# Side-chain preferences of a minibinder against ribosomal protein bS6

The target is small ribosomal subunit protein bS6 from Nitrospirales: MNQEEIRMYELVVILRHSLGDPEIQQFIDDYTVRIEQSGSIVIKVDNWGKRKLAYEIKGERKGTYLCFNFQGKGAVIQPLENANRINDVILKSMIIRVEKIASDTVAGNEVEERESAVV

The starting design is a 75-residue minibinder: GIELAKRVAKELAKYFGDEIAAERVAERIYELLDGNITEEDAEKILSSIRFESPNTMSFAFEKNGKKYKIEIRFQ

The site centres on the target strand from Lys92 to Lys100, which pairs with the binder's third strand. The binder's second helix lies across the adjoining sheet, meeting target Glu10, Trp48, Tyr65, Met94, Ile96 and Val98. All structures and binding outcomes here are computed, not measured. Each design mutates the best binder so far, called the template, and is compared with it.

1. Lys69→Asn + Arg73→Tyr alters the third strand, where Lys69 rests against target Ile101 and Arg73 forms a salt bridge with target Glu81. Predicted affinity is essentially unchanged, and the template stays. Tyr73 lies against target Ile77, Glu81 and Ile95, so new packing may offset the lost bridge.

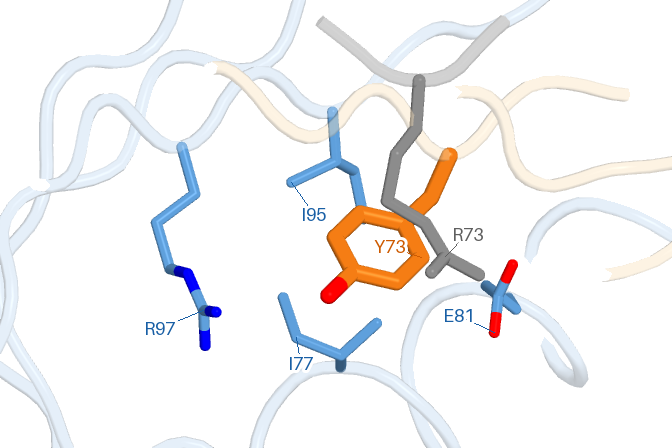
Binder Arg73→Tyr, with the old side chain in gray, the new in orange, and target Ile77, Glu81, Ile95 and Arg97 in blue. Each close-up shows one of several predicted models, with close polar atoms joined by dashes; the text counts only contacts that most of the models share.

2. Lys69→Thr replaces a residue that touches target Ile101 and pairs through its backbone with target Glu99. The design matches the template in silico and is set aside. Threonine keeps both interactions, suggesting that neither needs a long, charged side chain.

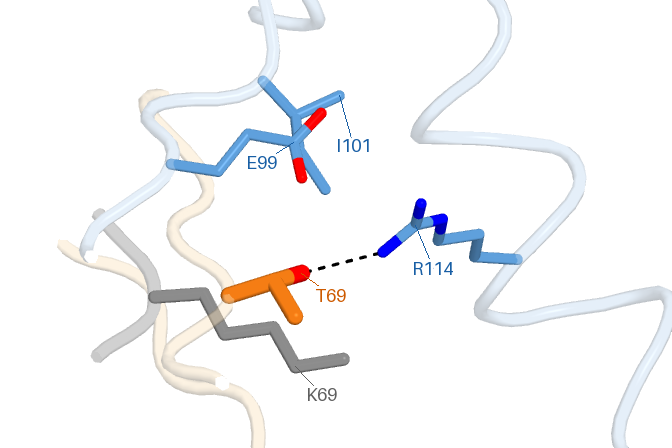
Lys69→Thr beside target Glu99 and Ile101.

3. Lys69→Tyr + Gln75→Asn changes the same lysine and the terminal glutamine, which hydrogen-bonds to target Ser93 and the Glu81 backbone. Predicted binding holds level, leaving the template in place. The shorter Asn75 retains only backbone pairing, a loss perhaps balanced by Tyr69 reaching target Arg97.

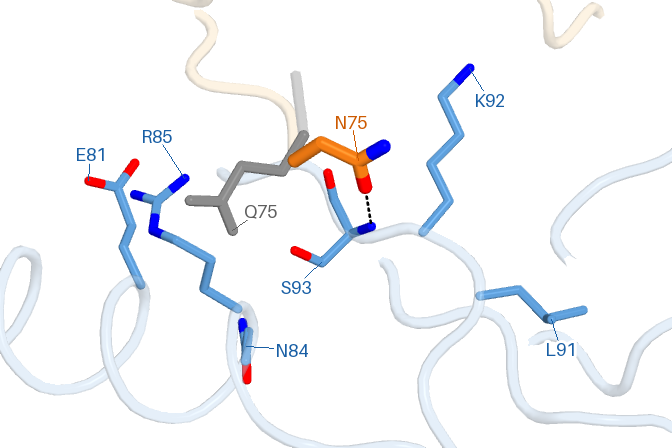
Gln75→Asn near target Glu81 and Ser93.

4. Asp18→Thr + Leu32→Arg replaces a loop residue hydrogen-bonded to target Tyr65 and a helix residue touching target Val98. No appreciable change in binding is predicted, and neither mutation is kept. The hydrogen bond disappears, but both residues still meet their partners; arginine's aliphatic stem may stand in for leucine.

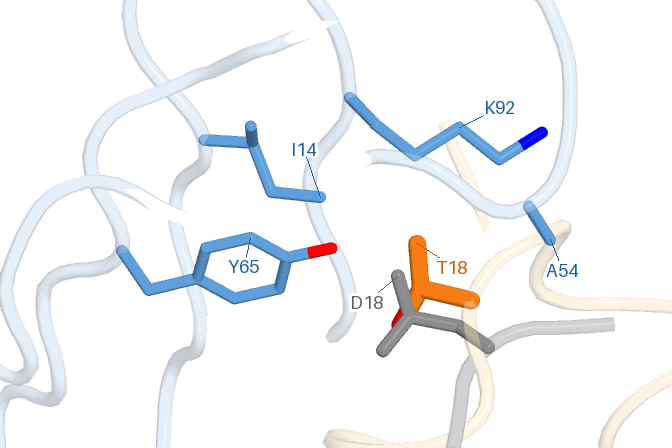
Asp18→Thr beside target Tyr65.

5. Asp18→Gly + Arg24→Lys changes that aspartate and the helix arginine that bridges to target Glu10 and lies on Trp48. The pair is predicted to weaken binding and is dropped. No reliable pose emerges, so contacts cannot explain the result.

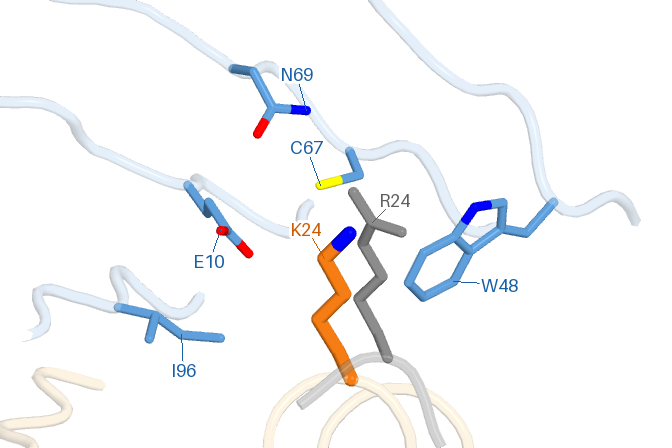
Arg24→Lys with target Glu10 and Trp48.

6. Ala21→Pro + Arg24→Ala alters the second helix, where Ala21 touches target Met94 and Arg24 engages target Glu10 and Trp48. Predicted affinity falls, and the template stands. Pro21 adds contacts with target Val12 and Tyr65, but the salt bridge is gone and the binder shifts, drawing its Val25 off target Ile96. Either the missing charge or proline's backbone constraint could be responsible.

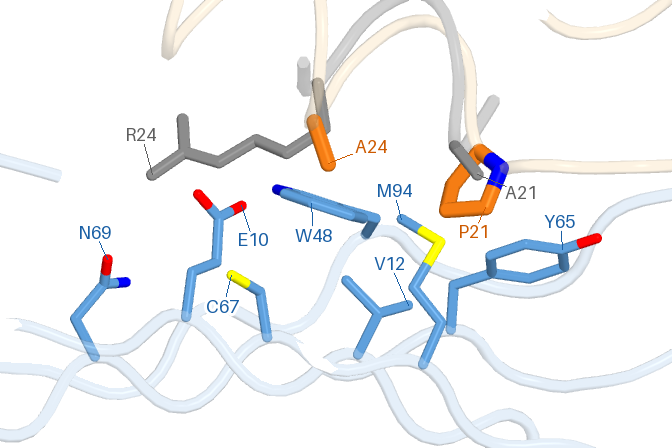
Ala21→Pro + Arg24→Ala facing target Glu10, Val12, Trp48 and Met94.

7. Asp18→Ser + Gln75→Arg replaces residues hydrogen-bonded to target Tyr65 and to target Glu81 and Ser93, respectively. This design underperforms in silico and is discarded. Ser18 makes no lasting contact, while Arg75 bridges to target Glu81 but approaches target Arg85. Repulsion there, a looser loop, or both may outweigh the new bridge.

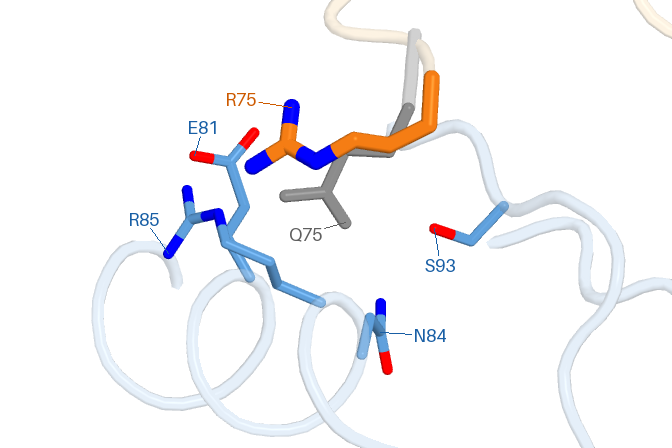
Gln75→Arg near target Glu81, Arg85 and Ser93.

8. Lys69→Ser + Ile70→Ala shortens neighbouring strand residues that touch target Ile101 and Val98, respectively. Predicted affinity rises sharply, and this design becomes the template. Both contacts survive, and binder Leu32 now reaches target Glu99. Less bulk at position 70 may let helix and strand settle against the target. Earlier changes at 69 were neutral, which points towards alanine, although neither mutation is tested alone.

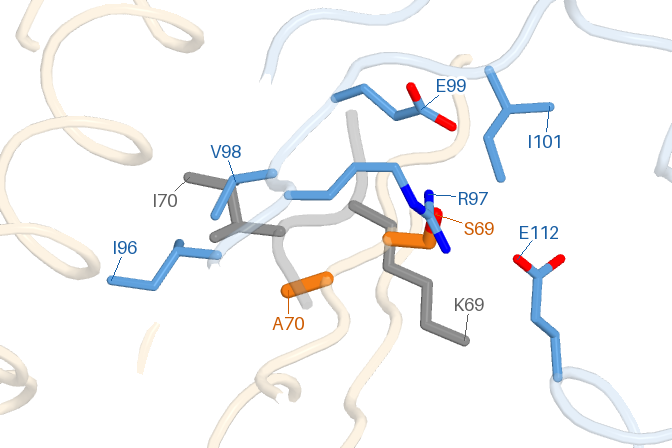
Lys69→Ser + Ile70→Ala along target Val98, Glu99 and Ile101.

9. Ile20→Pro changes a residue near the start of the second helix that contacts target Trp48, Arg51 and Tyr65. The mutation is predicted to strengthen binding and is carried forward. Proline touches the same residues, so the contacts offer no explanation. Its ring often suits a helix's first turn and may hold this segment in its bound shape.

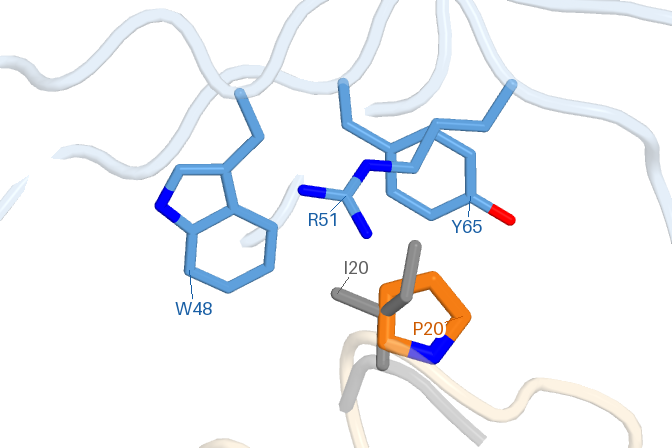
Ile20→Pro against target Trp48, Arg51 and Tyr65.

10. Val25→Gln + Ala70→Ile enlarges residues resting on target Ile96 and Val98. Together they are predicted to destabilize the complex severely, and the template is retained. The pose is too uncertain to assign contacts. Glutamine may bring an unsatisfied polar group into a hydrophobic patch, and isoleucine may undo the fit gained in design 8.

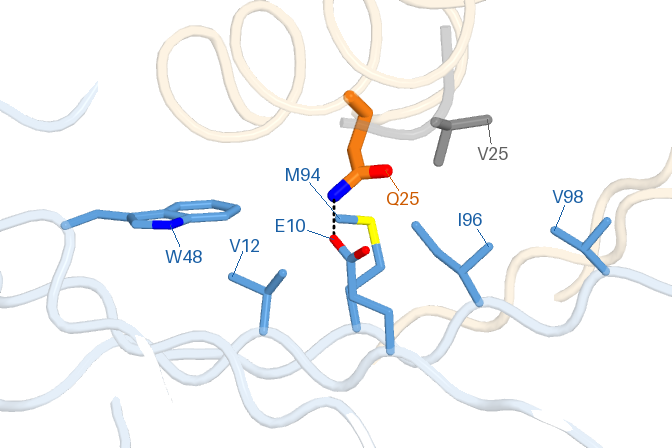
Val25→Gln with target Met94, Ile96 and Val98.

11. Leu32→Tyr + Ser69→Asn replaces the leucine against target Val98 and Glu99 and the serine against target Ile101. Predicted affinity falls steeply, so neither is adopted. Tyr32 keeps only the Val98 contact, and farther away binder Pro20 leaves target Trp48. The larger ring may disturb how the helix sits, though losing serine could also matter.

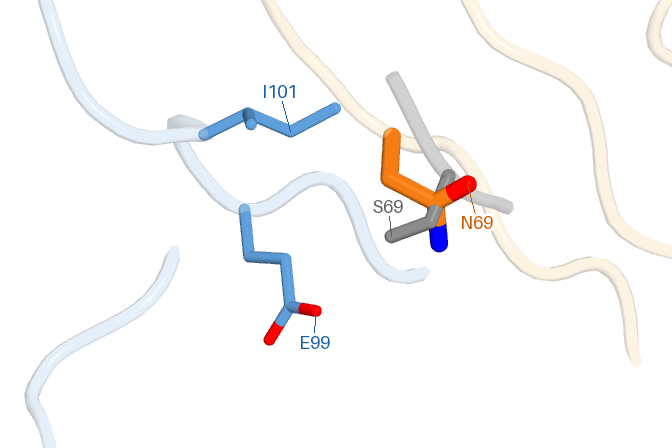
Ser69→Asn beside target Glu99 and Ile101.

12. Ala21→Ser adds a hydroxyl to a side chain that now touches target Val12 and Met94. The design performs like the template in silico and is not retained. Serine keeps only the Met94 contact; its similar size probably makes the change tolerable.

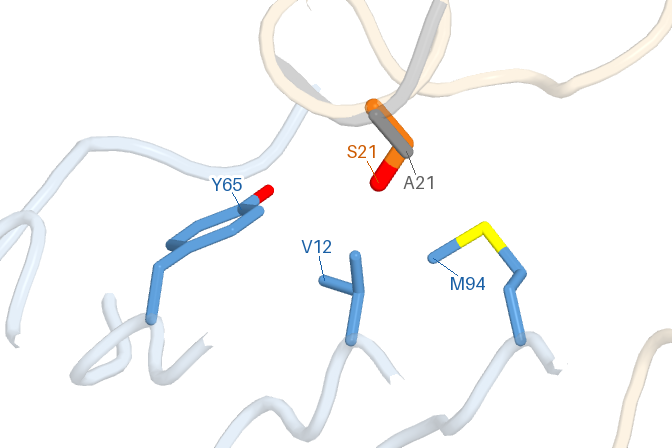
Ala21→Ser near target Val12, Tyr65 and Met94.

13. Gly17→Lys + Ala21→Met changes that alanine and a loop glycine that only grazes target Ala54, Tyr55 and Lys92. The pair is predicted to improve binding and joins the template. Met21 reaches across target Val12, Ile14, Lys92, Ser93 and Met94, while Lys17 lies against target Tyr55 and hydrogen-bonds through its backbone to target Lys92. Flexible methionine plausibly fills a largely hydrophobic space and lysine may anchor the loop, but their contributions are not separated.

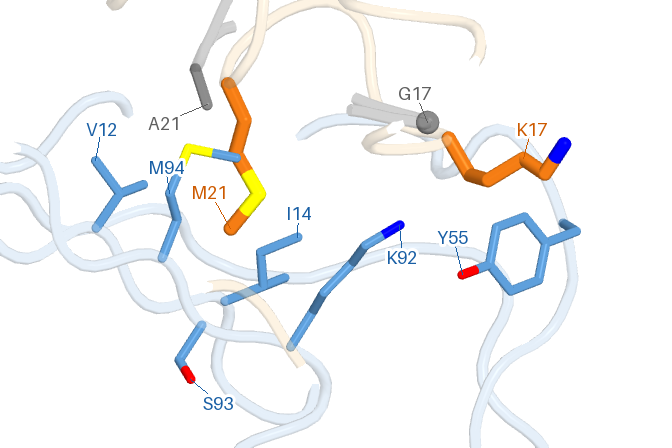
Gly17→Lys + Ala21→Met among target Val12, Ile14, Tyr55, Lys92 and Met94.

14. Tyr68→Glu exchanges a strand aromatic lying against target Lys100 for an acid. It is predicted to impair binding greatly and is rejected. Glu68 still touches the lysine but forms no salt bridge. Binder Arg28 trades its hydrogen bond to the target Val98 backbone for a bridge to target Glu10, and binder Leu32 leaves target Glu99. The ring therefore seems to support packing around this end of the interface.

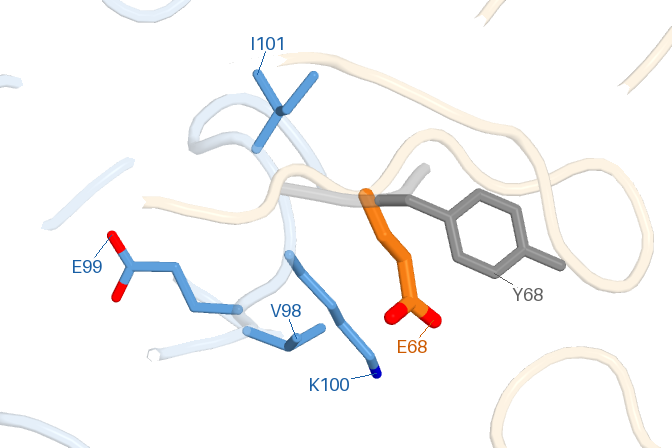
Tyr68→Glu beside target Lys100.

15. Lys66→Glu reverses a positive charge on the third strand that sits against target Lys100. Predicted affinity scarcely moves, and the template keeps its lysine. Glu66 does form a salt bridge with Lys100, but such pairs may contribute little where water can screen them.

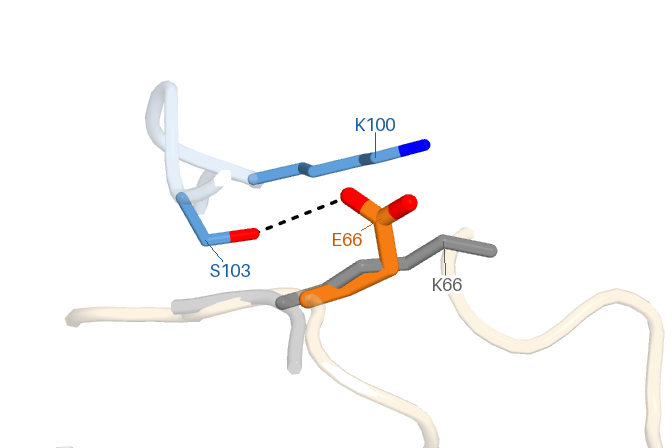
Lys66→Glu near target Lys100 and Ser103.

16. Lys17→Gly + Ala70→Leu replaces the loop residue engaging target Tyr55 and Lys92 and the alanine on target Val98. The design underperforms by a wide margin in silico and is abandoned. Gly17 makes only faint contact. Leu70 still meets Val98, but binder Arg28 and Ser69 lose hydrogen bonds to target Val98 and Arg97. Crowding at position 70 would agree with designs 8 and 10, although the loop change may share the cost.

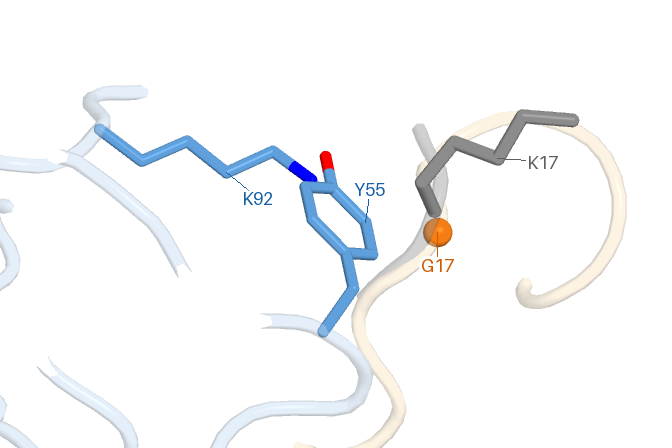
Lys17→Gly beside target Tyr55 and Lys92.

17. Phe16→His + Arg24→Asn alters both helices: Phe16 contacts target Lys92 and Met94, while Arg24 bridges to target Glu10 and rests on Trp48 and Ile96. The mutations are predicted to weaken binding markedly and are not kept. His16 has no persistent partner, Asn24 moves to target Tyr65, and the intervening loop rearranges. Removing a hydrophobic and a charged anchor together probably lets this region slide.

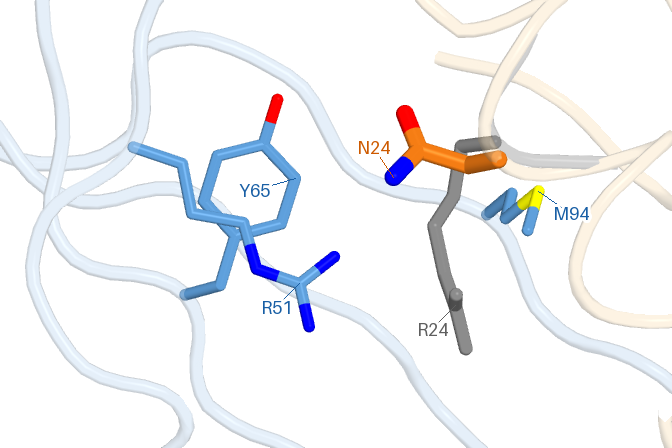
Arg24→Asn near target Arg51, Tyr65 and Met94, with the old binder superimposed on the new pose.

18. Leu32→Val shortens the helix side chain touching target Val98 and Glu99. The predicted effect on binding is negligible, and leucine stays. Valine retains only Val98, suggesting that the Glu99 contact, also lost in several poorer designs, is not decisive by itself.

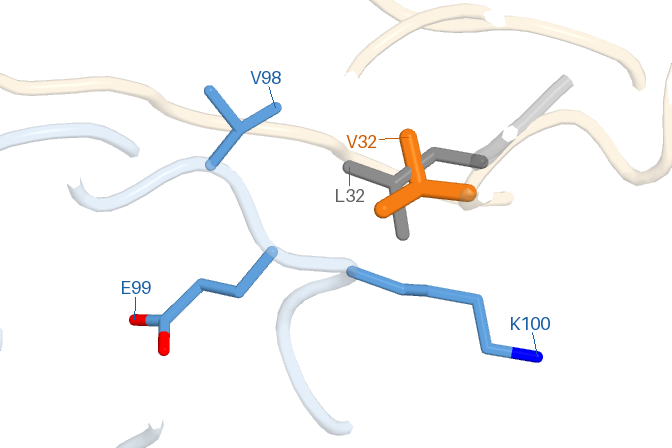
Leu32→Val beside target Val98 and Glu99.

19. Arg24→His + Glu71→Ser replaces the salt-bridge partner of target Glu10 and a strand residue paired with target Arg97. Predicted affinity falls substantially, and the template is unchanged. Ser71 preserves the backbone pairing. His24 still touches target Trp48 but offers Glu10 only a hydrogen bond, and binder Arg28 leaves target Val98 to bridge to that glutamate. The shorter, mostly neutral histidine probably substitutes poorly for arginine, though an effect of Ser71 cannot be excluded.

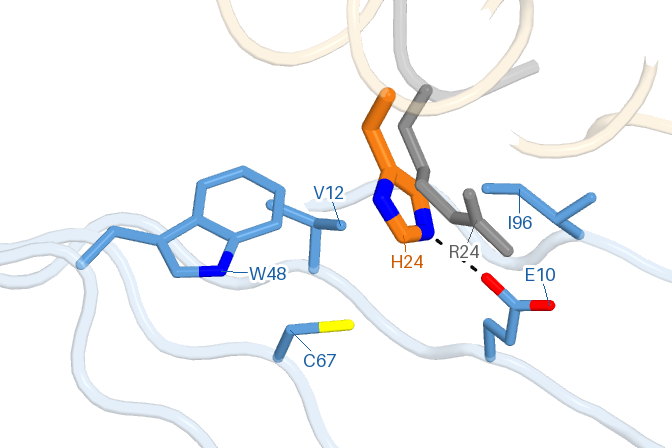
Arg24→His facing target Glu10, Trp48 and Ile96.

The best binder overall is design 13, which carries Gly17→Lys + Ile20→Pro + Ala21→Met + Lys69→Ser + Ile70→Ala and is predicted to bind far more strongly than the starting design.

Its sequence is: GIELAKRVAKELAKYFKDEPMAERVAERIYELLDGNITEEDAEKILSSIRFESPNTMSFAFEKNGKKYSAEIRFQ

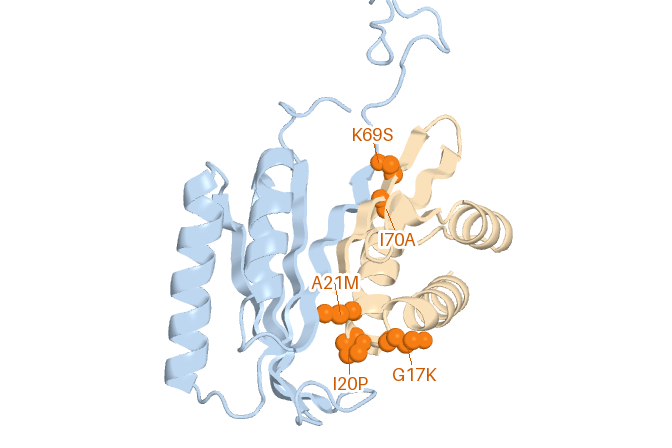
The final complex, with the target in pale blue, the binder in pale orange and side chains that differ from the start as orange spheres.

The predictions favor a binder whose third strand pairs, through positions 67, 69, 71, 73 and 75, with the target backbone from Ile101 to Ser93. Along this strand they prefer a small residue at 70 against target Val98, accompanied by Ser69, and tyrosine over glutamate at 68. On the second helix they favor proline at 20 against target Trp48 and Tyr65, a long hydrophobic side chain at 21 near target Val12, Ile14 and Met94, and arginine at 24 to engage target Glu10. The preferred design also has Lys17 on target Tyr55 and retains binder Phe16, Asp18 and Val25. Of these preferences, only those at 20 and 68 rest on single mutations.

The predictions argue against bulk at binder position 70, an acid at 68 and replacement of Arg24, and more tentatively against polar residues at 16 or 25, an aromatic at 32 and arginine at 75. Added salt bridges bring no predicted gain in these designs; the target appears to favor close packing around an intact strand pairing.